Q: The target is an arsenate reductase (glutaredoxin) from Bacteroidota, with this sequence: MITIYHNNRCSKSRSGLEIVENSGKPFEVKKYLEDVPSEEELKNIISLLKIEPIELVRKNEVIWKENYKGKVLSDAEIISAMIQNPKLIERPIVVNGNQAIIGRPQEKILEIL

The starting binder is a nanobody, numbered sequentially along its chain: QVQLVESGGGLVQAGGSLRLSCAASGYTSSISFMGWYRQAPGKERELVAGIEVRDGSTYYADSVKGRFTISRDNAKNTVYLQMNSLKPEDTAVYYCAALVYLTSWYLYWGQGTQVTVSS

Modelled complex:
């Protein structure tokens, strides 16, 4: 089962959704701005992505620059920031079984389809 | 629309080599990625190797690194998969795939070609 974490106002997220839609595989869409991932779900996604939590953060967001930039933050604090401010979460994220990828560029999604 | 035609599959003994070809036709100028997936019986289809058209970046699944090489002839819109040091575990149907942008992003598939590696 493929899950895409999607924001329709983001062109890369729309491209990712199109790739998943047109792959012919079953999938579900999570609009993570409306249905915010739990801490446990986000930790699992980060683990599947094989990245550090800070790598999932959209650092150019005003929320990040005003409240977090320049601070020494633990992984738990970074994850909490993204849960409290889901706009901070980089997108799209595609999960397929025990694999995940950030669809930037969108062609990378093909590595886990 | 894009059409993909694979060739080069067959039966080979372990340690042998095969070269797969996939020729694309149709709206080929809009292809952004071409690659090879494989599906063994009872398993999910997996990307084996891929090449991004724009910058030539390649991807290889860990199980084939160092043994398989993907290449592309841009003038012919053809990709090749050179498969060396073949193992029985490489036995699968191999599918060519192309990612295309027209008005949406589409993933096109070939018919598949059987590769069988005997011990």
């Amino acid at each position: 089962m493929i899950t895409i974490y999607h924001n329709n106002r983001c062109s890369k997220s729309r491209s990712g959704l199109e790739i998943v839609e047109n792959s012919g595989k079953p999938f579900e869409v999570k609009k993570y701005l409306e249905d915010v991932p739990s801490e446990e779900e986000l930790k699992n996604i980060i683990s599947l992505l094989k990245i550090e939590p800070i790598e999932l953060v959209r650092k150019n967001e005003v929320i990040w620059k005003e409240n977090y930039k320049g601070k020494v933050l633990s992984d738990a604090e970074i994850i909490s920031a993204m849960i409290q401010n889901p706009k901070l979460i980089e997108r799209p994220i595609v999960v397929n079984g025990n694999q995940a990828i950030i669809g930037r560029p969108q062609e990378k999604i093909l590595e886990i389809l | 629309q894009v059409q993909l035609v694979e060739s080069g599959g067959g039966l080979v003994q372990a340690g042998g080599s095969l070269r797969l070809s996939c020729a694309a036709s149709g709206y080929t100028s809009s292809i952004s990625f071409m690659g090879w997936y494989r599906q063994a019986p009872g398993k999910e289809r997996e990307l084996v190797a891929g090449i991004e058209v724009r910058d030539g970046s390649t991807y290889y699944a860990d199980s084939v690194k160092g043994r398989f090489t993907i290449s592309r002839d841009n003038a012919k819109n053809t990709v090749y998969l050179q498969m060396n040091s073949l193992k029985p575990e490489d036995t699968a149907v191999y599918y060519c795939a192309a990612l295309v942008y027209l008005t949406s992003w589409y993933l096109y598939w070939g018919q598949g070609t059987q590769v069988t590696v005997s011990s």

Where do they meet?

A: On a helical surface where the target's hydrophobic I19 and L110 lie among polar S15, N22 and Q106 and acidic E18, E107 and E111. All structures and outcomes here are computed predictions, not laboratory measurements. Each step mutates the best design so far, called the template.

Q: Determine whether binding rises after S to T at position 104.

A: No, predicted binding falls. In CDR3, S104 only grazes the target's E18 and N22, and the threonine variant has no reliable placement. Such light contacts don't explain the loss.

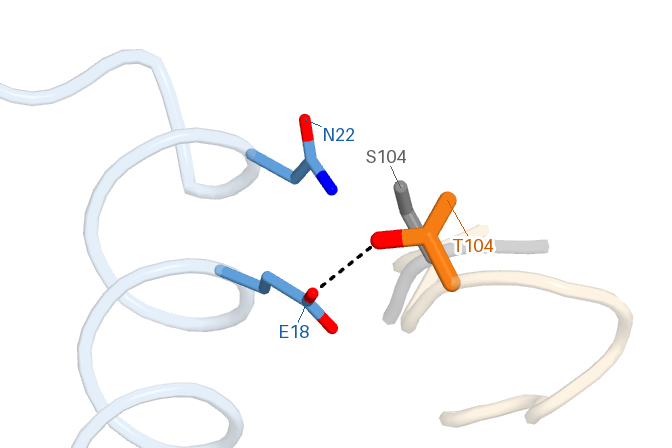
S to T at position 104, with the old side chain gray, the new one orange, and target residues E18 and N22 blue. Each close-up shows one of several predicted models, with close polar atoms joined by dashes; a bond that most other predictions lack is treated as absent in the text.

Q: Tell me whether L to N at position 99, with Y to L at 106, affects binding.

A: It seems to: modelled binding weakens sharply. These CDR3 residues both touch the target, L99 at I19, E107 and L110, and Y106 at N22. The variant cannot be placed confidently, and either mutation could be responsible.

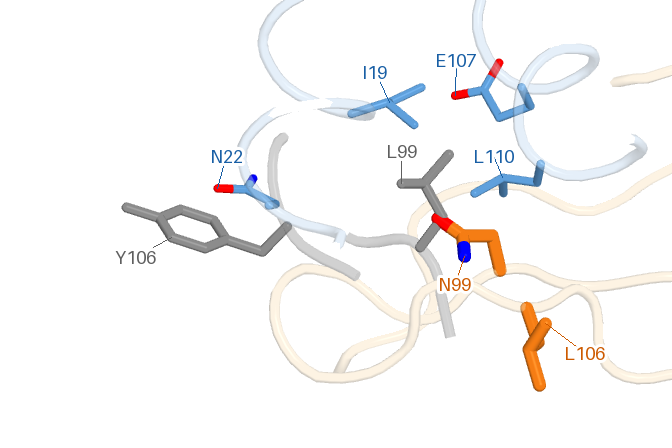
L to N at position 99 and Y to L at 106, near target I19, N22, E107 and L110.

Q: Would S to T at position 32, F to W at 33 and W to F at 105 make binding weaker or stronger?

A: Much weaker, the prediction suggests. In CDR1, S32 hydrogen-bonds to target E107, and F33 rests against E107 and L110. CDR3's W105 covers target S15, E18, I19 and Q106, hydrogen-bonding to S15. With all three changed, no clear arrangement emerges, and the blame can't be divided.

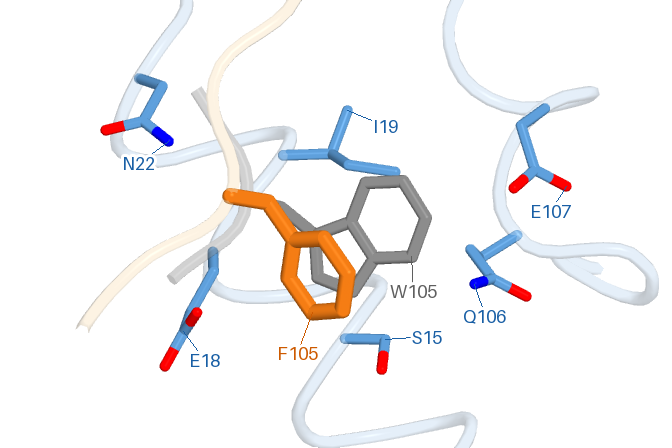
W to F at position 105, near target S15, E18, I19 and Q106.

Q: Explain what Y to L at position 59, with S to T at 104, does.

A: It impairs predicted binding. In CDR2, leucine keeps tyrosine's contact with target E111, while T104 gains a hydrogen bond to target E18. The contacts don't explain the decline, but show that an extra hydrogen bond guarantees nothing.

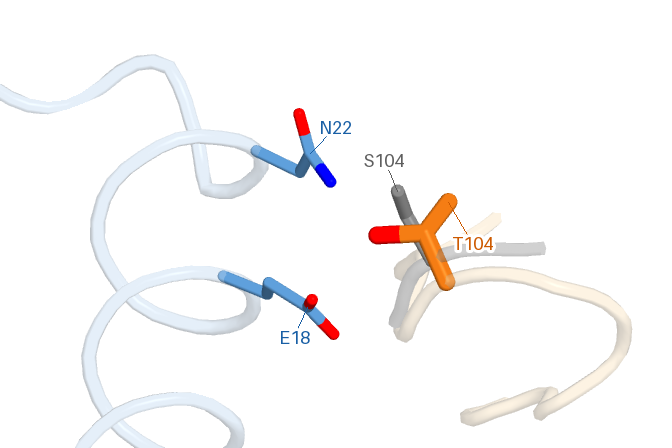
S to T at position 104, beside target E18 and N22.

Q: Do F to I at position 33, T to S at 103 and W to Y at 105 weaken or strengthen binding?

A: They weaken computed binding greatly, leaving the binder's position uncertain. CDR3's T103 only brushes target E18, so changing the well-packed F33 or W105 seems the likelier cause, though neither is isolated.

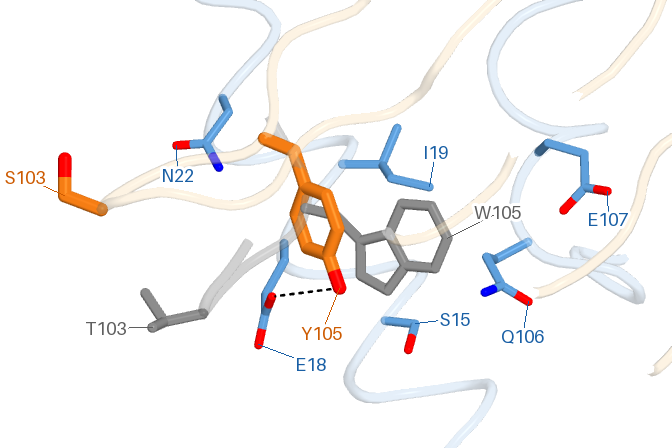
W to Y at position 105 and T to S at 103, near target S15, E18, I19 and Q106.

Q: Determine whether binding rises after L to S at position 99 and S to D at 104.

A: No, it is predicted to fall steeply, with no dependable fit. Serine may be too small and polar to cover target I19 and L110, and aspartate may repel target E18.

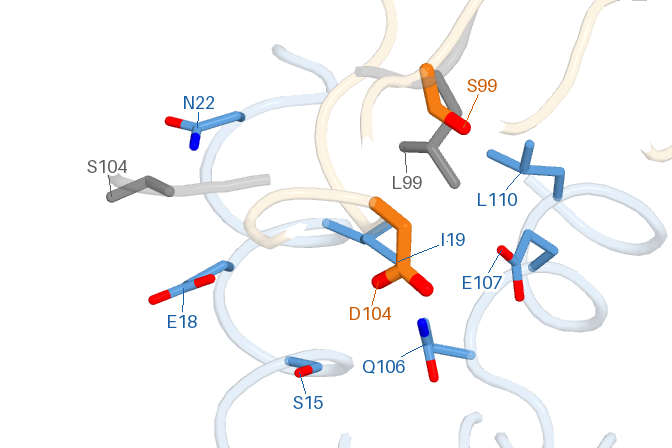
S to D at position 104 and L to S at 99, overlaid on the template's pose near target E18, I19 and L110.

Q: Tell me whether L to K at position 99 affects binding.

A: It seems to: expected binding weakens drastically. This mutation alone leaves no convincing complex. Although target E107 is acidic, a charge probably suits the neighbouring I19 and L110 much less than leucine does.

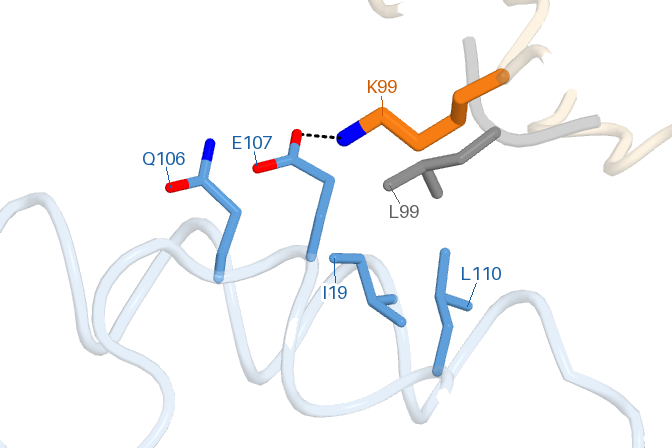
L to K at position 99, among target I19, Q106, E107 and L110.

Q: Would Y to M at position 59, L to E at 99 and S to Y at 104 make binding weaker or stronger?

A: Far weaker, by prediction, and the new contacts are uncertain. Replacing leucine with an acid beside target L110 and E107 could be enough, but the other mutations may contribute.

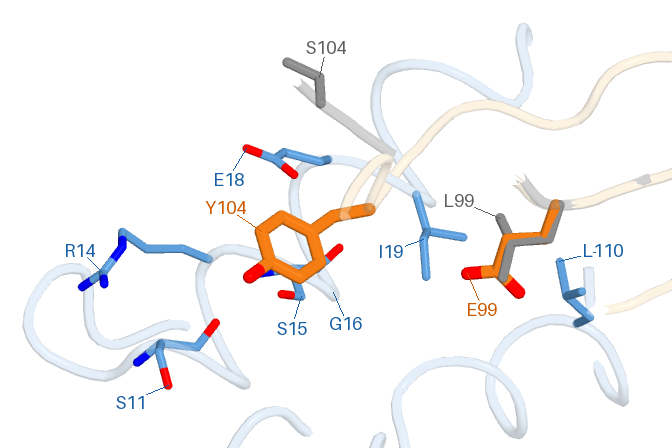
L to E at position 99 and S to Y at 104, overlaid on the template's pose near target S15, E18, I19 and L110.

Q: Explain what L to G at position 99, with S to K at 104, does.

A: It severely impairs modelled binding, and no trustworthy placement appears. Glycine has no side chain to cover target I19 and L110, a plausible cause, though lysine's share is unknown.

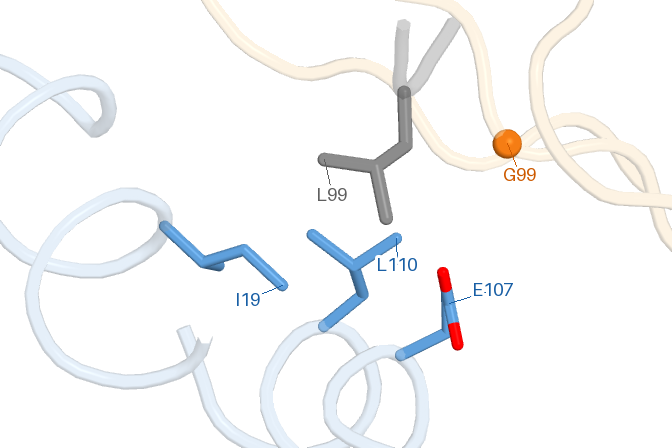
L to G at position 99, facing target I19, E107 and L110.

Q: Does F to L at position 33 weaken or strengthen binding?

A: It weakens predicted binding greatly. F33 lies against target E107 and L110, whereas the leucine variant finds no clear fit. Hydrophobicity alone seems insufficient here, and a broad aromatic face may matter.

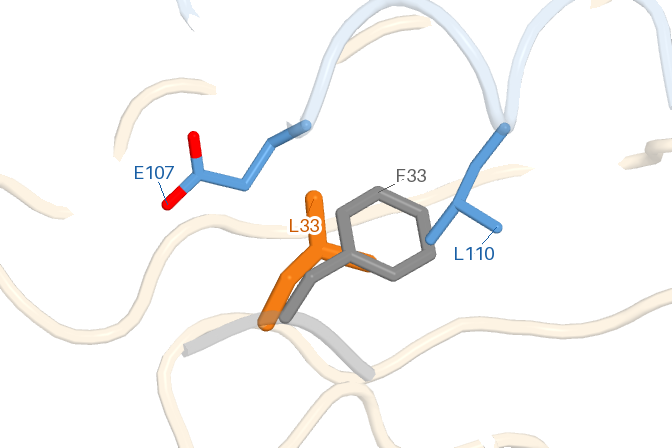
F to L at position 33, beside target E107 and L110.

Q: Determine whether binding rises after F to W at position 33 and Y to K at 106.

A: Yes, predicted binding rises, and both mutations enter the template. W33 keeps the contacts with target E107 and L110. K106 gives up tyrosine's packing against target N22, and framework Y37 loses its hydrogen bond to target L110's backbone. The larger ring may outweigh these losses, but its effect isn't isolated.

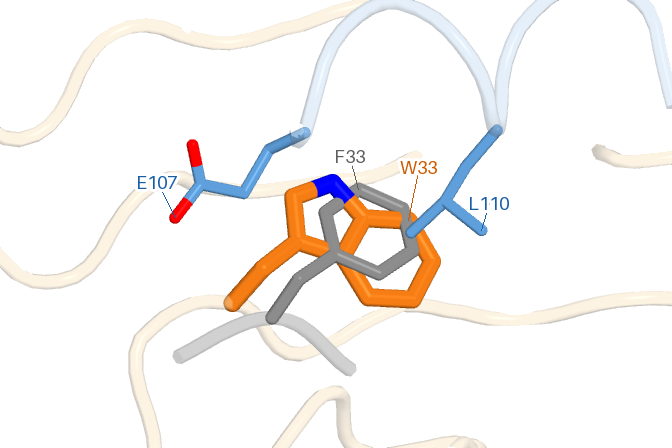
F to W at position 33, beside target E107 and L110.

Q: Tell me whether L to V at position 107 affects binding.

A: It seems to: modelled binding improves, so valine joins the template. This CDR3 residue still touches target L110, but the binder shifts. Its Y37 now hydrogen-bonds to target E107's backbone and meets L110 and E111. Meanwhile, S32 loses its bond to target E107, W33 leaves L110, and Y59 leaves E111. The shorter side chain may let the framework settle closer.

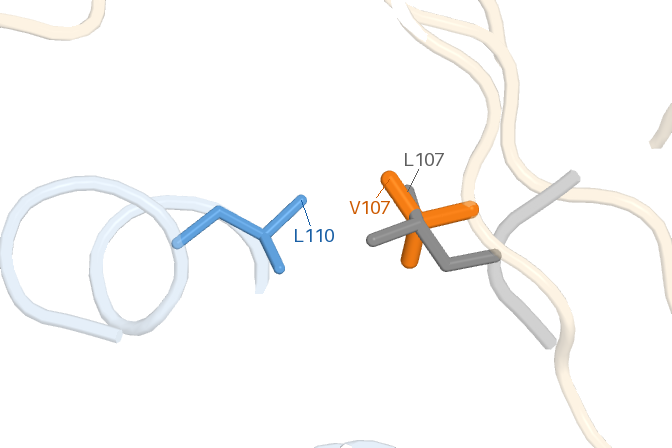
L to V at binder position 107, beside target L110.

Q: Would S to R at position 104 make binding weaker than the template's, or stronger?

A: Probably neither; the predictions are roughly equal, so the template stays. Arginine hydrogen-bonds to target N22, which serine only skims, but Y37 loses contact with target E111, perhaps offsetting that gain.

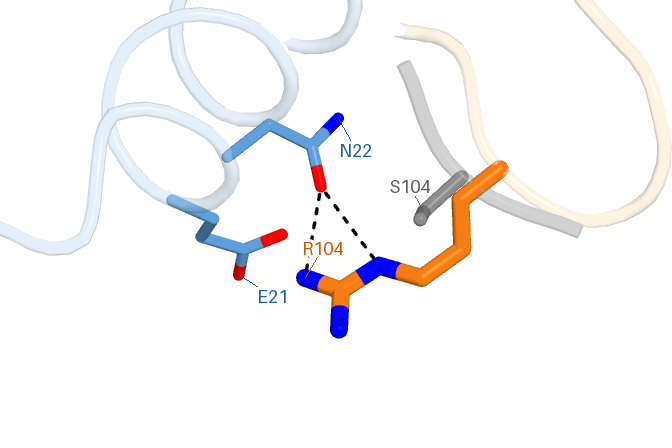
S to R at position 104, near target E21 and N22.

Q: Explain what Y to D at position 59, with L to H at 99, does.

A: It badly impairs computed binding. In the template, Y59 rests on target P105 and L99 on target E107; the variant's placement is unresolved. Losing leucine and adding an acid near an acidic surface could each hurt.

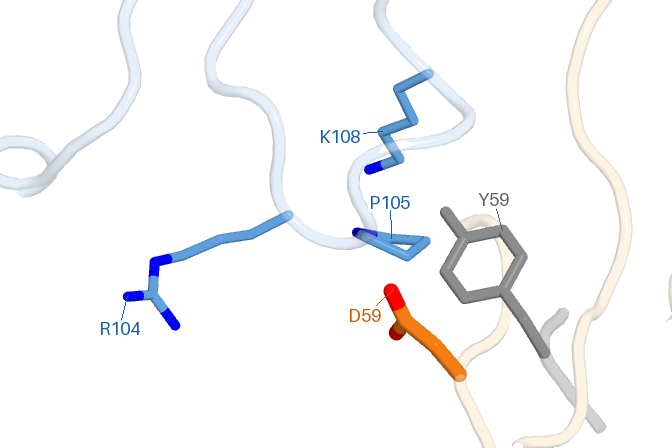
Y to D at position 59, near the target's R104, P105 and K108.

Q: Do E to I at position 52, S to R at 104 and W to Y at 105 weaken or strengthen binding?

A: They strengthen predicted binding, and all enter the template. In CDR2, E52 holds a like charge near target E107, while isoleucine packs against it, plausibly relieving repulsion. R104 lies along target E18 and forms a salt bridge with E21. Where W105 contacts target E18 and N22, tyrosine covers S15, E18, I19 and Q106, hydrogen-bonding to Q106 and, through its backbone, E18.

The binder shifts again: S32 regains target E107 and W33 regains L110, while Y37 loses its recent contacts. No mutation earns sole credit, and arginine alone makes little difference.

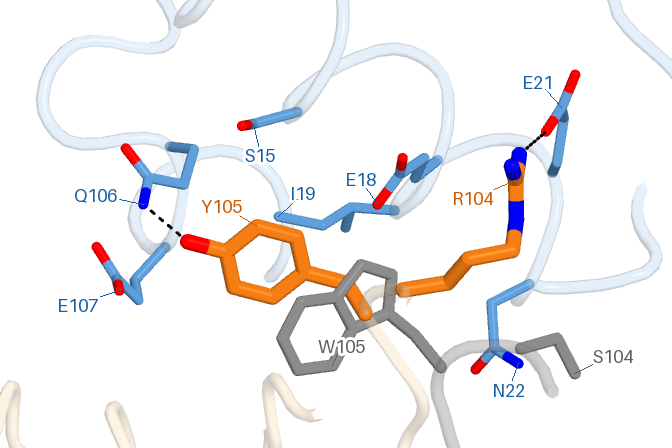
W to Y at position 105 and S to R at 104, near target S15, E18, I19, E21 and Q106.

Q: Determine whether binding rises after W to F at position 33, Y to T at 59 and Y to K at 105.

A: No, expected binding falls sharply, with no reliable arrangement. The mutations shrink the ring against target E107 and L110 and remove those against E111 and around I19. Lost packing is a likely cause, though the effects can't be separated.

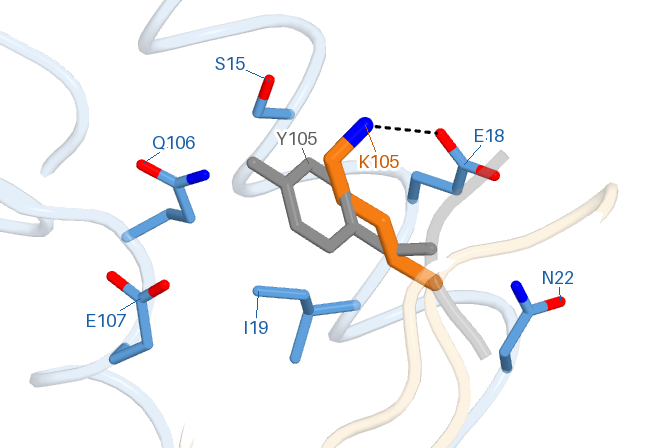
Y to K at position 105, near target S15, E18, I19 and Q106.

Q: Tell me whether Y to N at position 59, with K to H at 106, affects binding.

A: It seems to: predicted binding weakens. N59 still touches target E111, and H106 packs against target N22, which lysine hardly reaches. The binder's Y37, L47 and Y105 gain contacts, while V107 loses its backbone hydrogen bond to N22. These exchanges don't clearly explain the decline.

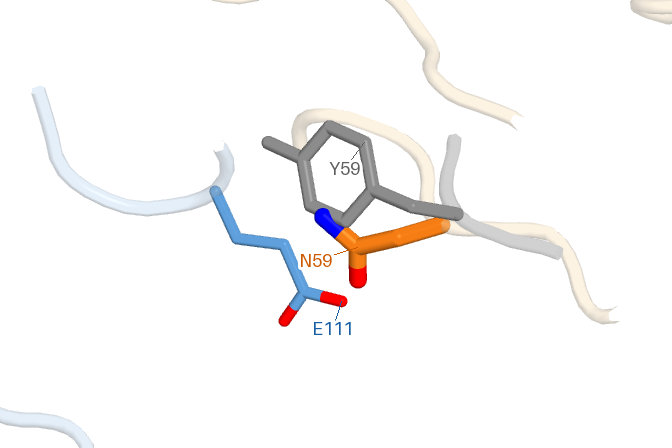
Y to N at position 59, beside target E111.

Q: Which design is best overall?

A: The template carrying W33, I52, R104, Y105, K106 and V107. It has a confidently modelled interface and is predicted to bind far better than the start: QVQLVESGGGLVQAGGSLRLSCAASGYTSSISWMGWYRQAPGKERELVAGIIVRDGSTYYADSVKGRFTISRDNAKNTVYLQMNSLKPEDTAVYYCAALVYLTRYKVYWGQGTQVTVSS

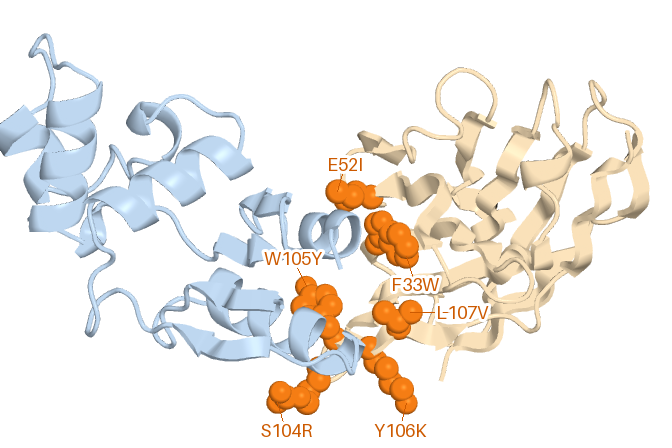
The final complex, with the target pale blue, the binder pale orange, and side chains that differ from the start as orange spheres.

Q: What does this target want from a binder?

A: The predictions favor leucine at 99 and an aromatic ring at 33 over the target's L110 and E107, with another ring at 105 spanning S15, E18, I19 and Q106. Around these, the best design has S32 hydrogen-bonding to target E107, uncharged I52 beside it, Y59 on target E111 and R104 paired with target E21. Valine is preferred to leucine at binder position 107.

The predictions disfavor leucine at 33, threonine at 104 and lysine at 99. Combined mutations suggest, less firmly, avoiding other polar or tiny residues at 99 and acids facing the target's glutamates. Positive charge seems to suit the acidic edge, while the hydrophobic patch appears to need nonpolar cover.